Scientist: The target is a DUF4296 domain-containing protein from Aquimarina: MRKLLLFTFVISFLTVISCSQDEETTQVSLAEKEYLVKQTIIEFNNSAVKTGKYEAFIKDVSQKSVTAPLSQTELETMVQGFLGDQTQAFLDVYYQLVVLNLTPEEFYSIAYQFEYLRLNVKMRSNKNSGCCDASDSVGANYKELGALLNWACGCQEQ

The starting nanobody, numbered sequentially along its chain, is: QVQLQESGGGLVQAGGSLRLSCAASGTTFGIVATGWYRQAPGKERELVAGIIRDGKTLYADSVKSRFTISRDNAKNTVYLQMNSLKPEDTAVYYCAAIDRDDAYLRYWGQGTQVTVSS

This is the structural model for those sequences.
Amino acid sequence: MRKLLLFTFVISFLTVISCSQDEETTQVSLAEKEYLVKQTIIEFNNSAVKTGKYEAFIKDVSQKSVTAPLSQTELETMVQGFLGDQTQAFLDVYYQLVVLNLTPEEFYSIAYQFEYLRLNVKMRSNKNSGCCDASDSVGANYKELGALLNWACGCQEQ
Amino acid sequence: QVQLQESGGGLVQAGGSLRLSCAASGTTFGIVATGWYRQAPGKERELVAGIIRDGKTLYADSVKSRFTISRDNAKNTVYLQMNSLKPEDTAVYYCAAIDRDDAYLRYWGQGTQVTVSS
């Protein structure tokens, strides 16, 4: 009786372990993508409020591109400077977003759920400063940052 | 400049294991994230796993529980431990990295072949 109980107990543990399943997908889950996009927006807003650098960056990119497209080197210097001014909390989620490697279209399709988060930062932005043109210039070489800025500028609204 | 070199690929039977290494050389102190990507013939390159400097990890659903990404900072090396390998895992595996204040994956390795036979 005691040997039979130990054998039954061991079999029960093995059957519980063997019941786990992996779902076959080729991509990070939609829920994980939605989480990262939401956290990136939240931390972008927090960083923009704390540092006060977002509007100046948009203005600088817009002004420097008035007569001709920015060179890749000049844009890279400006983007590196902007990212270097941001909070570590923003940069940490932004690097996850970059590793995730979403297309701009994927980003927008997810980010529309979070339009209620846009108001506090963008209502202080002056869209007359060329916000959409600046975000398009960034997006030519930096798809994730460009998509975030395009969304923040409201450029994908119909 | 950063150079990335993948190693540890090869031929393995289904159910087997491999450990891939992504060794970084050059000005590596600025790397803030590293990812493993794979490309099977005729397919788009896809994320397998990523690791951020703070230790956070990302996994494709198809490899969760089977693959583990880890980092050895003293060796400037990121590892991908691949267990319970399936024929569907057959691909060229690439590592890529992003530097501090970069907005994109700037550095890419040359790739290492993984072939899983039935």

Colleague: All structures and binding changes here are computed predictions, not laboratory measurements.

Scientist: The first step is D101W in the binder's CDR3, where aspartate rests against target Q80. What happens?

Colleague: It is favored by the calculation and becomes the baseline. Tryptophan keeps the Q80 contact, perhaps offering more surface to bury, and binder A60 gains contact with target Q27.

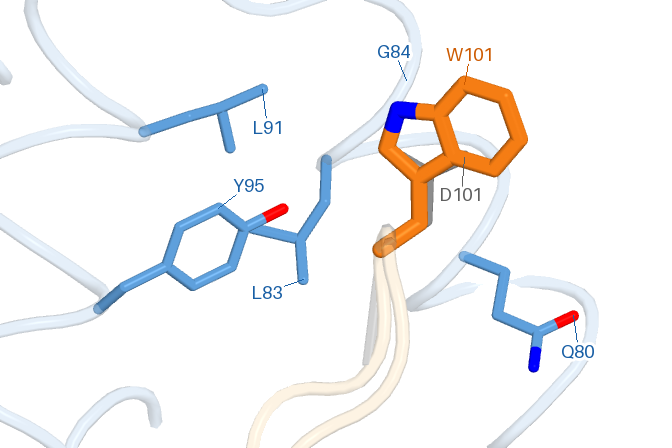
D101W is shown with the old side chain gray, the new one orange, and target residues including Q80 and Y95 blue. These views use one predicted model apiece and draw its polar contacts as dashes; the discussion ignores those that don't recur across predictions.

Scientist: And D102T+A103G? Binder D102 grazes target Q80 and Y95, while A103 contacts target Y94 and Y142 and hydrogen-bonds to Y94 through its backbone.

Colleague: The prediction hardly changes, so the baseline stays. Threonine brushes target V79, L83 and Y142. Glycine loses the packing but keeps the hydrogen bond, which needs no side chain.

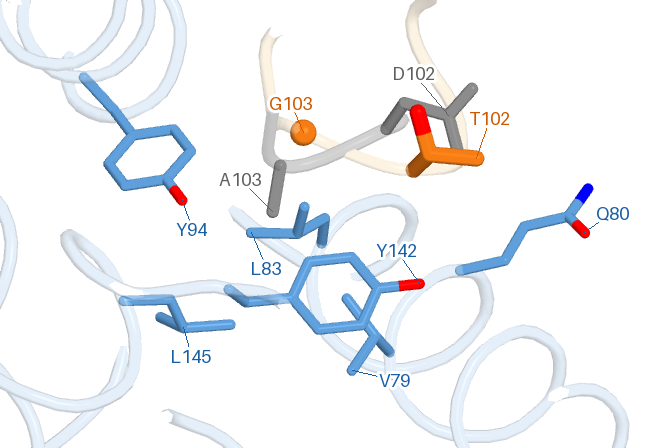
D102T+A103G appears beside target V79, L83, Y94 and Y142.

Scientist: What about L58Q+I98P? L58 in CDR2 lies against target L36, Q96 and V99, and I98 in CDR3 against target Y95 and V98.

Colleague: The calculation strongly disfavors the pair. In a different pose, glutamine only skims target V28, K33 and L100, and proline retains just Y95. Lost hydrophobic packing or a distorted loop could be responsible, but neither mutation is isolated.

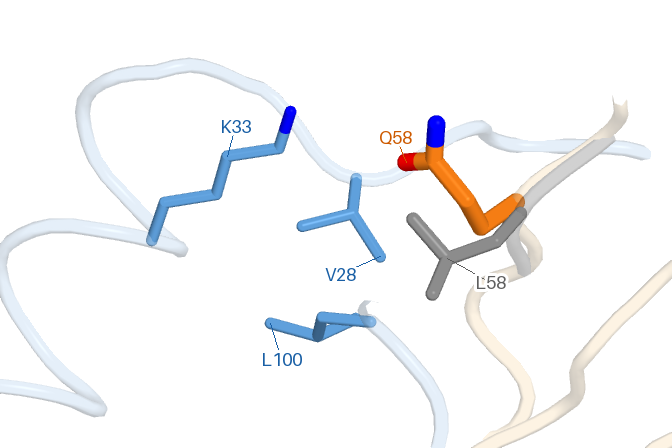
L58Q is shown near target V28, K33 and L100, with the old binder laid onto the new pose.

Scientist: How does I52F fare? That CDR2 isoleucine touches target Q96.

Colleague: It comes out about level and is not kept. Phenylalanine adds target V99, while binder L58 trades Q96 and V99 for target L100, so gains and losses may cancel.

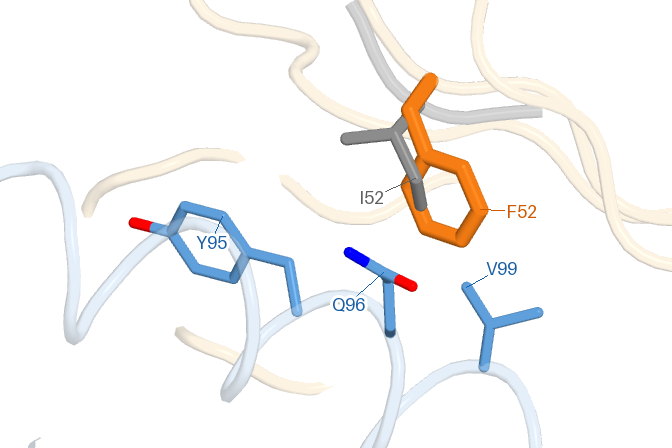
I52F is drawn with target Y95, Q96 and V99.

Scientist: And A103G alone, removing the methyl that meets target Y94 and Y142?

Colleague: By the model, it is about as likely to bind, and the baseline stands. The backbone bond to Y94 survives, and the lost packing seems dispensable.

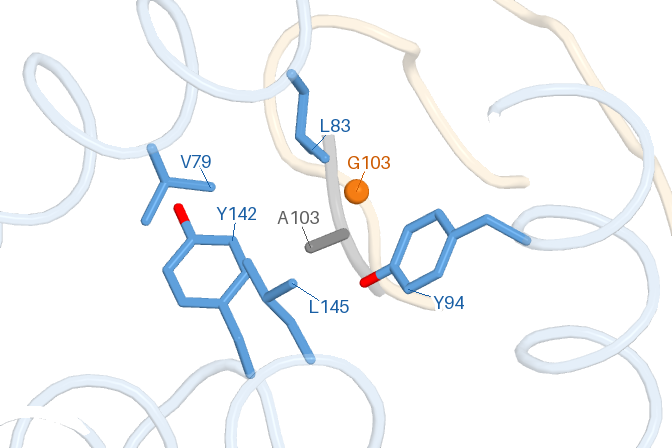
A103G appears near target Y94, Y142 and L145.

Scientist: What does I98V do, shortening the side chain against target Y95 and V98?

Colleague: It is disfavored by the calculation. Valine holds Y95 but loses V98, suggesting that isoleucine's extra carbon provides useful reach.

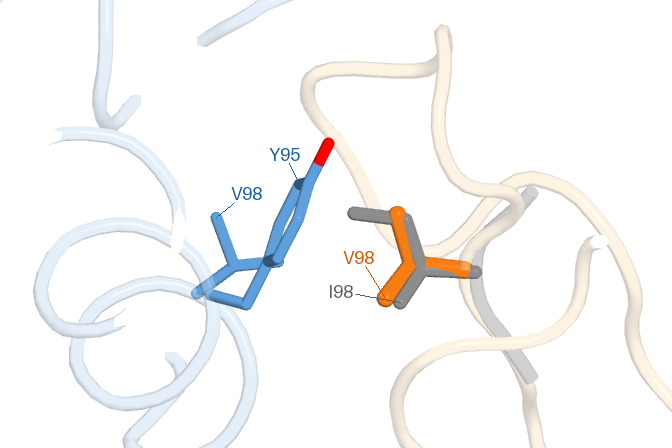
I98V is shown against target Y95 and V98.

Scientist: What about V32W+W101D? V32 in CDR1 sits against target Y95, and binder W101 against target Q80.

Colleague: That design is far less likely to bind, by the model, which cannot place it reliably, so there are no contacts to interpret. It reverses the first step, and tryptophan may also be too bulky at 32.

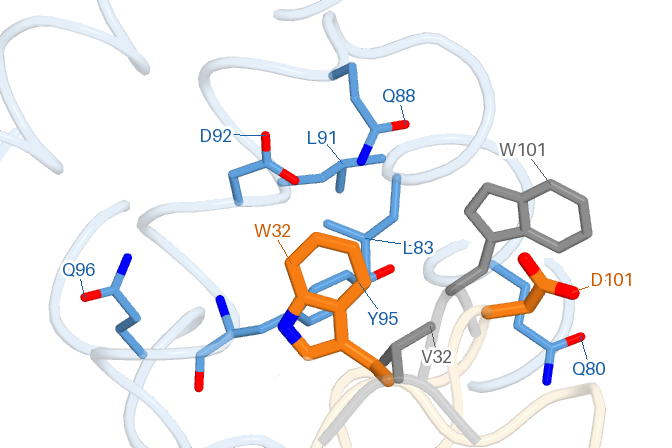
V32W+W101D is laid onto the earlier design's pose, near target Q80 and Y95.

Scientist: And L105T, at a CDR3 leucine that only grazes target V98?

Colleague: The calculation disfavors it. Threonine brushes target Y142 and the pose shifts. Binder Y104 and R106 gain contacts, but W101 leaves target Q80 and A103 loses its bond to target Y94. The leucine may help position the loop.

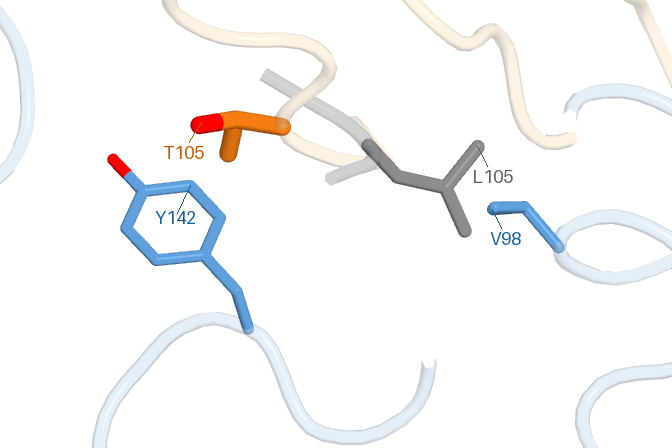
L105T is drawn with target V98 and Y142.

Scientist: How about A103S, again at the alanine against target Y94 and Y142?

Colleague: Binding becomes less likely, by the model. Serine keeps the backbone bond and loses the packing. Glycine does that without penalty, so the cost may come from putting a hydroxyl in largely hydrophobic surroundings.

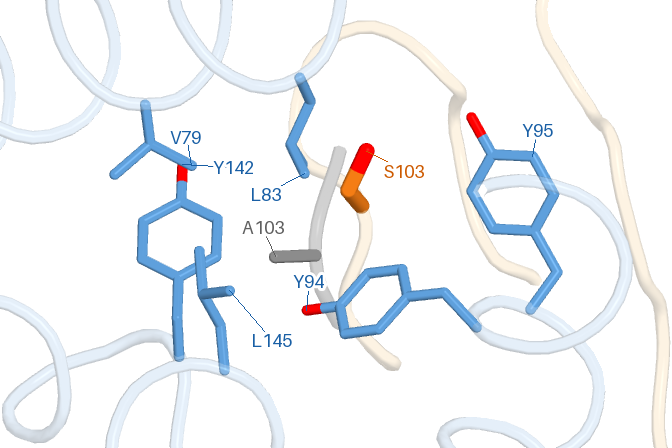
A103S appears among target V79, L83, Y94 and Y142.

Scientist: What does L58K do to the leucine's spot against target L36, Q96 and V99?

Colleague: This step is disfavored by the calculation, although lysine forms a salt bridge with target E32 and both touches and hydrogen-bonds to Q96. Those polar interactions may not repay the lost hydrophobic contacts and the cost of stripping water from a charge.

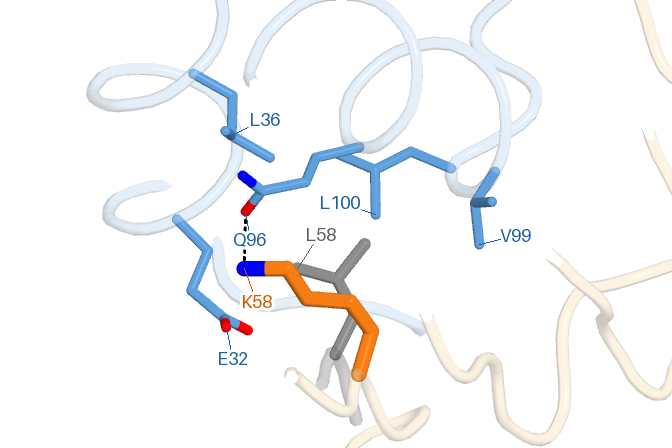
L58K is shown with target E32, L36, Q96 and V99.

Scientist: And Y104W+L105I in CDR3? Y104 leans on target Y142, while L105 skims target V98.

Colleague: The model rates the pair less likely to bind. Tryptophan adds target N141, isoleucine meets target N101, and binder I98 gains target V99. These extra contacts do not explain the result.

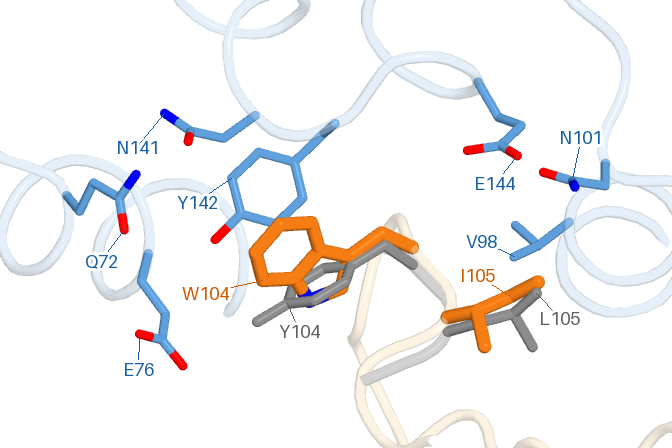
Y104W+L105I appears beside target V98, N101, N141 and Y142.

Scientist: What about A103Y, putting a ring where alanine meets target Y94 and Y142?

Colleague: The calculation is roughly indifferent, so the baseline still carries only D101W. Tyrosine lies against target Q80, L83 and Y95 instead, while binder W101 loses Q80, so one set of contacts may simply replace another.

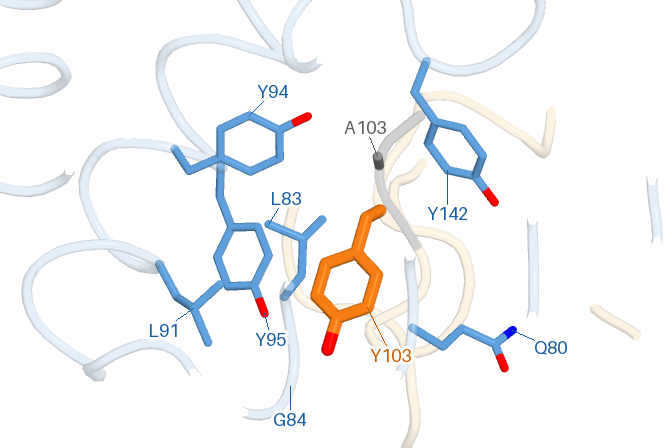
A103Y is drawn with target Q80, L83, Y94 and Y95.

Scientist: And I52F+A103G, changing both the isoleucine on target Q96 and the alanine on target Y94 and Y142?

Colleague: Together they are favored by the calculation, though each is neutral alone, and both join the baseline. Phenylalanine covers target Q96 and V99, which binder L58 releases, and glycine keeps the Y94 bond. Perhaps a more flexible CDR3 lets the ring settle better, but the contacts do not show why the combination helps.

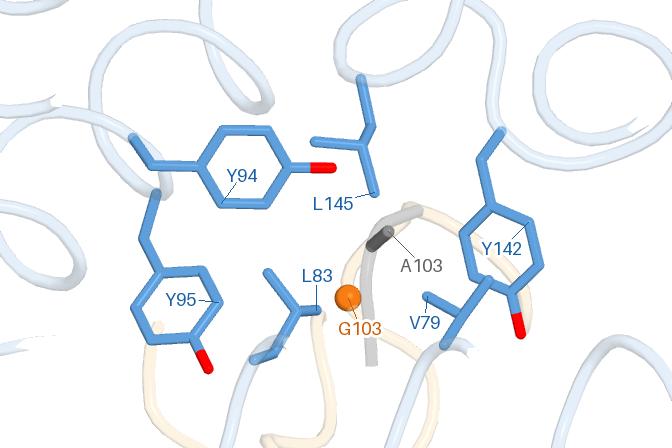
The A103G mutation is shown near target Y94, Y95 and Y142.

Scientist: What does F52Y do to the ring on target Q96 and V99?

Colleague: It makes the design less likely to bind, by the model. Tyrosine touches the same residues, so the contacts offer no explanation. Its hydroxyl might be partly buried without a partner.

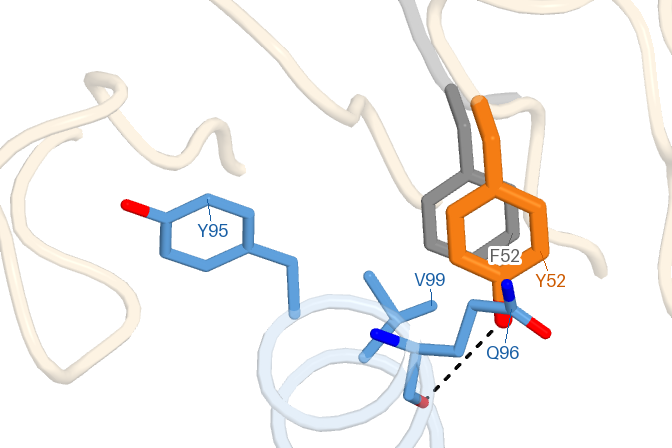
F52Y appears against target Y95, Q96 and V99.

Scientist: And K56P, at a CDR2 lysine in light contact with target Q96?

Colleague: The calculation disfavors that mutation. Proline makes no consistent contact and the pose shifts, possibly because its constrained backbone reshapes the loop carrying binder F52 and L58.

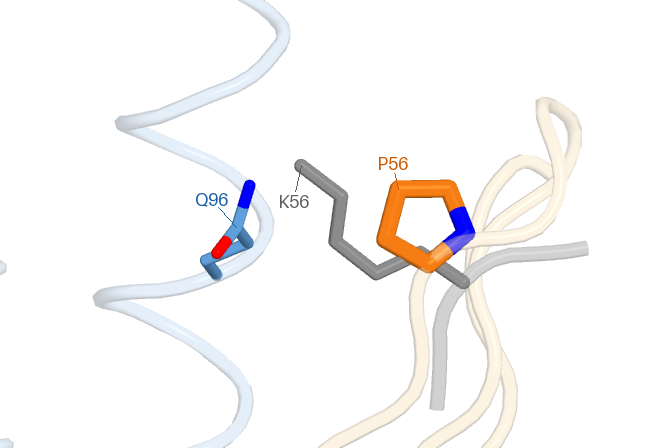
K56P is drawn with target Q96.

Scientist: How about A33G+F52I? A33 in CDR1 just reaches target V99, and binder F52 covers target Q96 and V99.

Colleague: The pair is disfavored by the calculation. Glycine has no stable contact, while isoleucine touches target Y95, Q96 and V99. Undoing the pairing of F52 with G103 may be enough to explain this, leaving the effect of A33G uncertain.

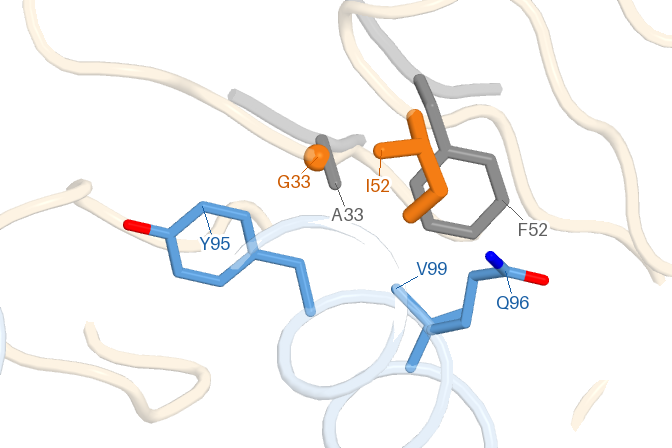
A33G+F52I is shown beside target Y95, Q96 and V99.

Scientist: What about R106M? That CDR3 arginine forms a salt bridge with target E76.

Colleague: The design is more likely to bind, by the model, and becomes the baseline. Methionine settles against target V98 and V99, and the pose shifts. The backbones of binder R100 and G103 now hydrogen-bond to target Q80, and G103 exchanges its bond to target Y94 for one to Y142, which binder Y104 leaves. A flexible, nonpolar side chain plausibly suits those valines, and with the rearranged loop this may outweigh the salt bridge.

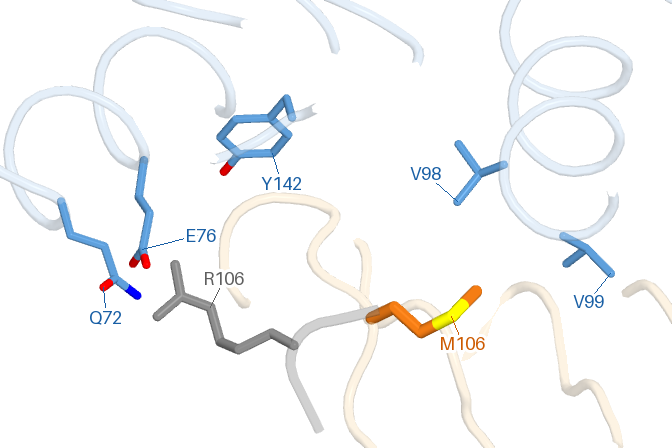
R106M appears with target E76, V98 and V99.

Scientist: Which design is best overall?

Colleague: The one carrying I52F+D101W+A103G+R106M. Its interface is confidently predicted, and by the model it is far more likely to bind than the starting nanobody: QVQLQESGGGLVQAGGSLRLSCAASGTTFGIVATGWYRQAPGKERELVAGIFRDGKTLYADSVKSRFTISRDNAKNTVYLQMNSLKPEDTAVYYCAAIDRWDGYLMYWGQGTQVTVSS

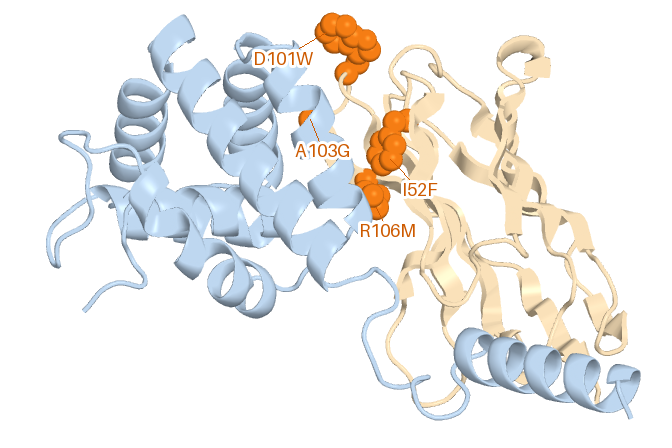
The final complex shows the target pale blue, the binder pale orange, and the side chains changed from the start as orange spheres.

Scientist: So what does this target want from a binder?

Colleague: The predictions favor hydrophobic coverage of the target's helical patch at Y95, Q96, V98 and V99. On the binder, that means a compact valine at 32, isoleucine's reach at 98, methionine at 106, and phenylalanine at 52 paired with glycine at 103. Framework Y37 hydrogen-bonds to the backbone of target V99, and framework L47 rests against target V99 and L100.

CDR3 also engages target Q80 and Y142 through backbone hydrogen bonds and the side chains of Y104 and L105. Tryptophan is favored at 101 when introduced, though it is not among the final design's main contacts.

The predictions argue against lysine at binder position 58, threonine at 105, serine at 103, tyrosine at 52, valine at 98 and proline at 56. They do not reliably reward salt bridges or extra contacts, and they can favor two mutations together that make no difference separately.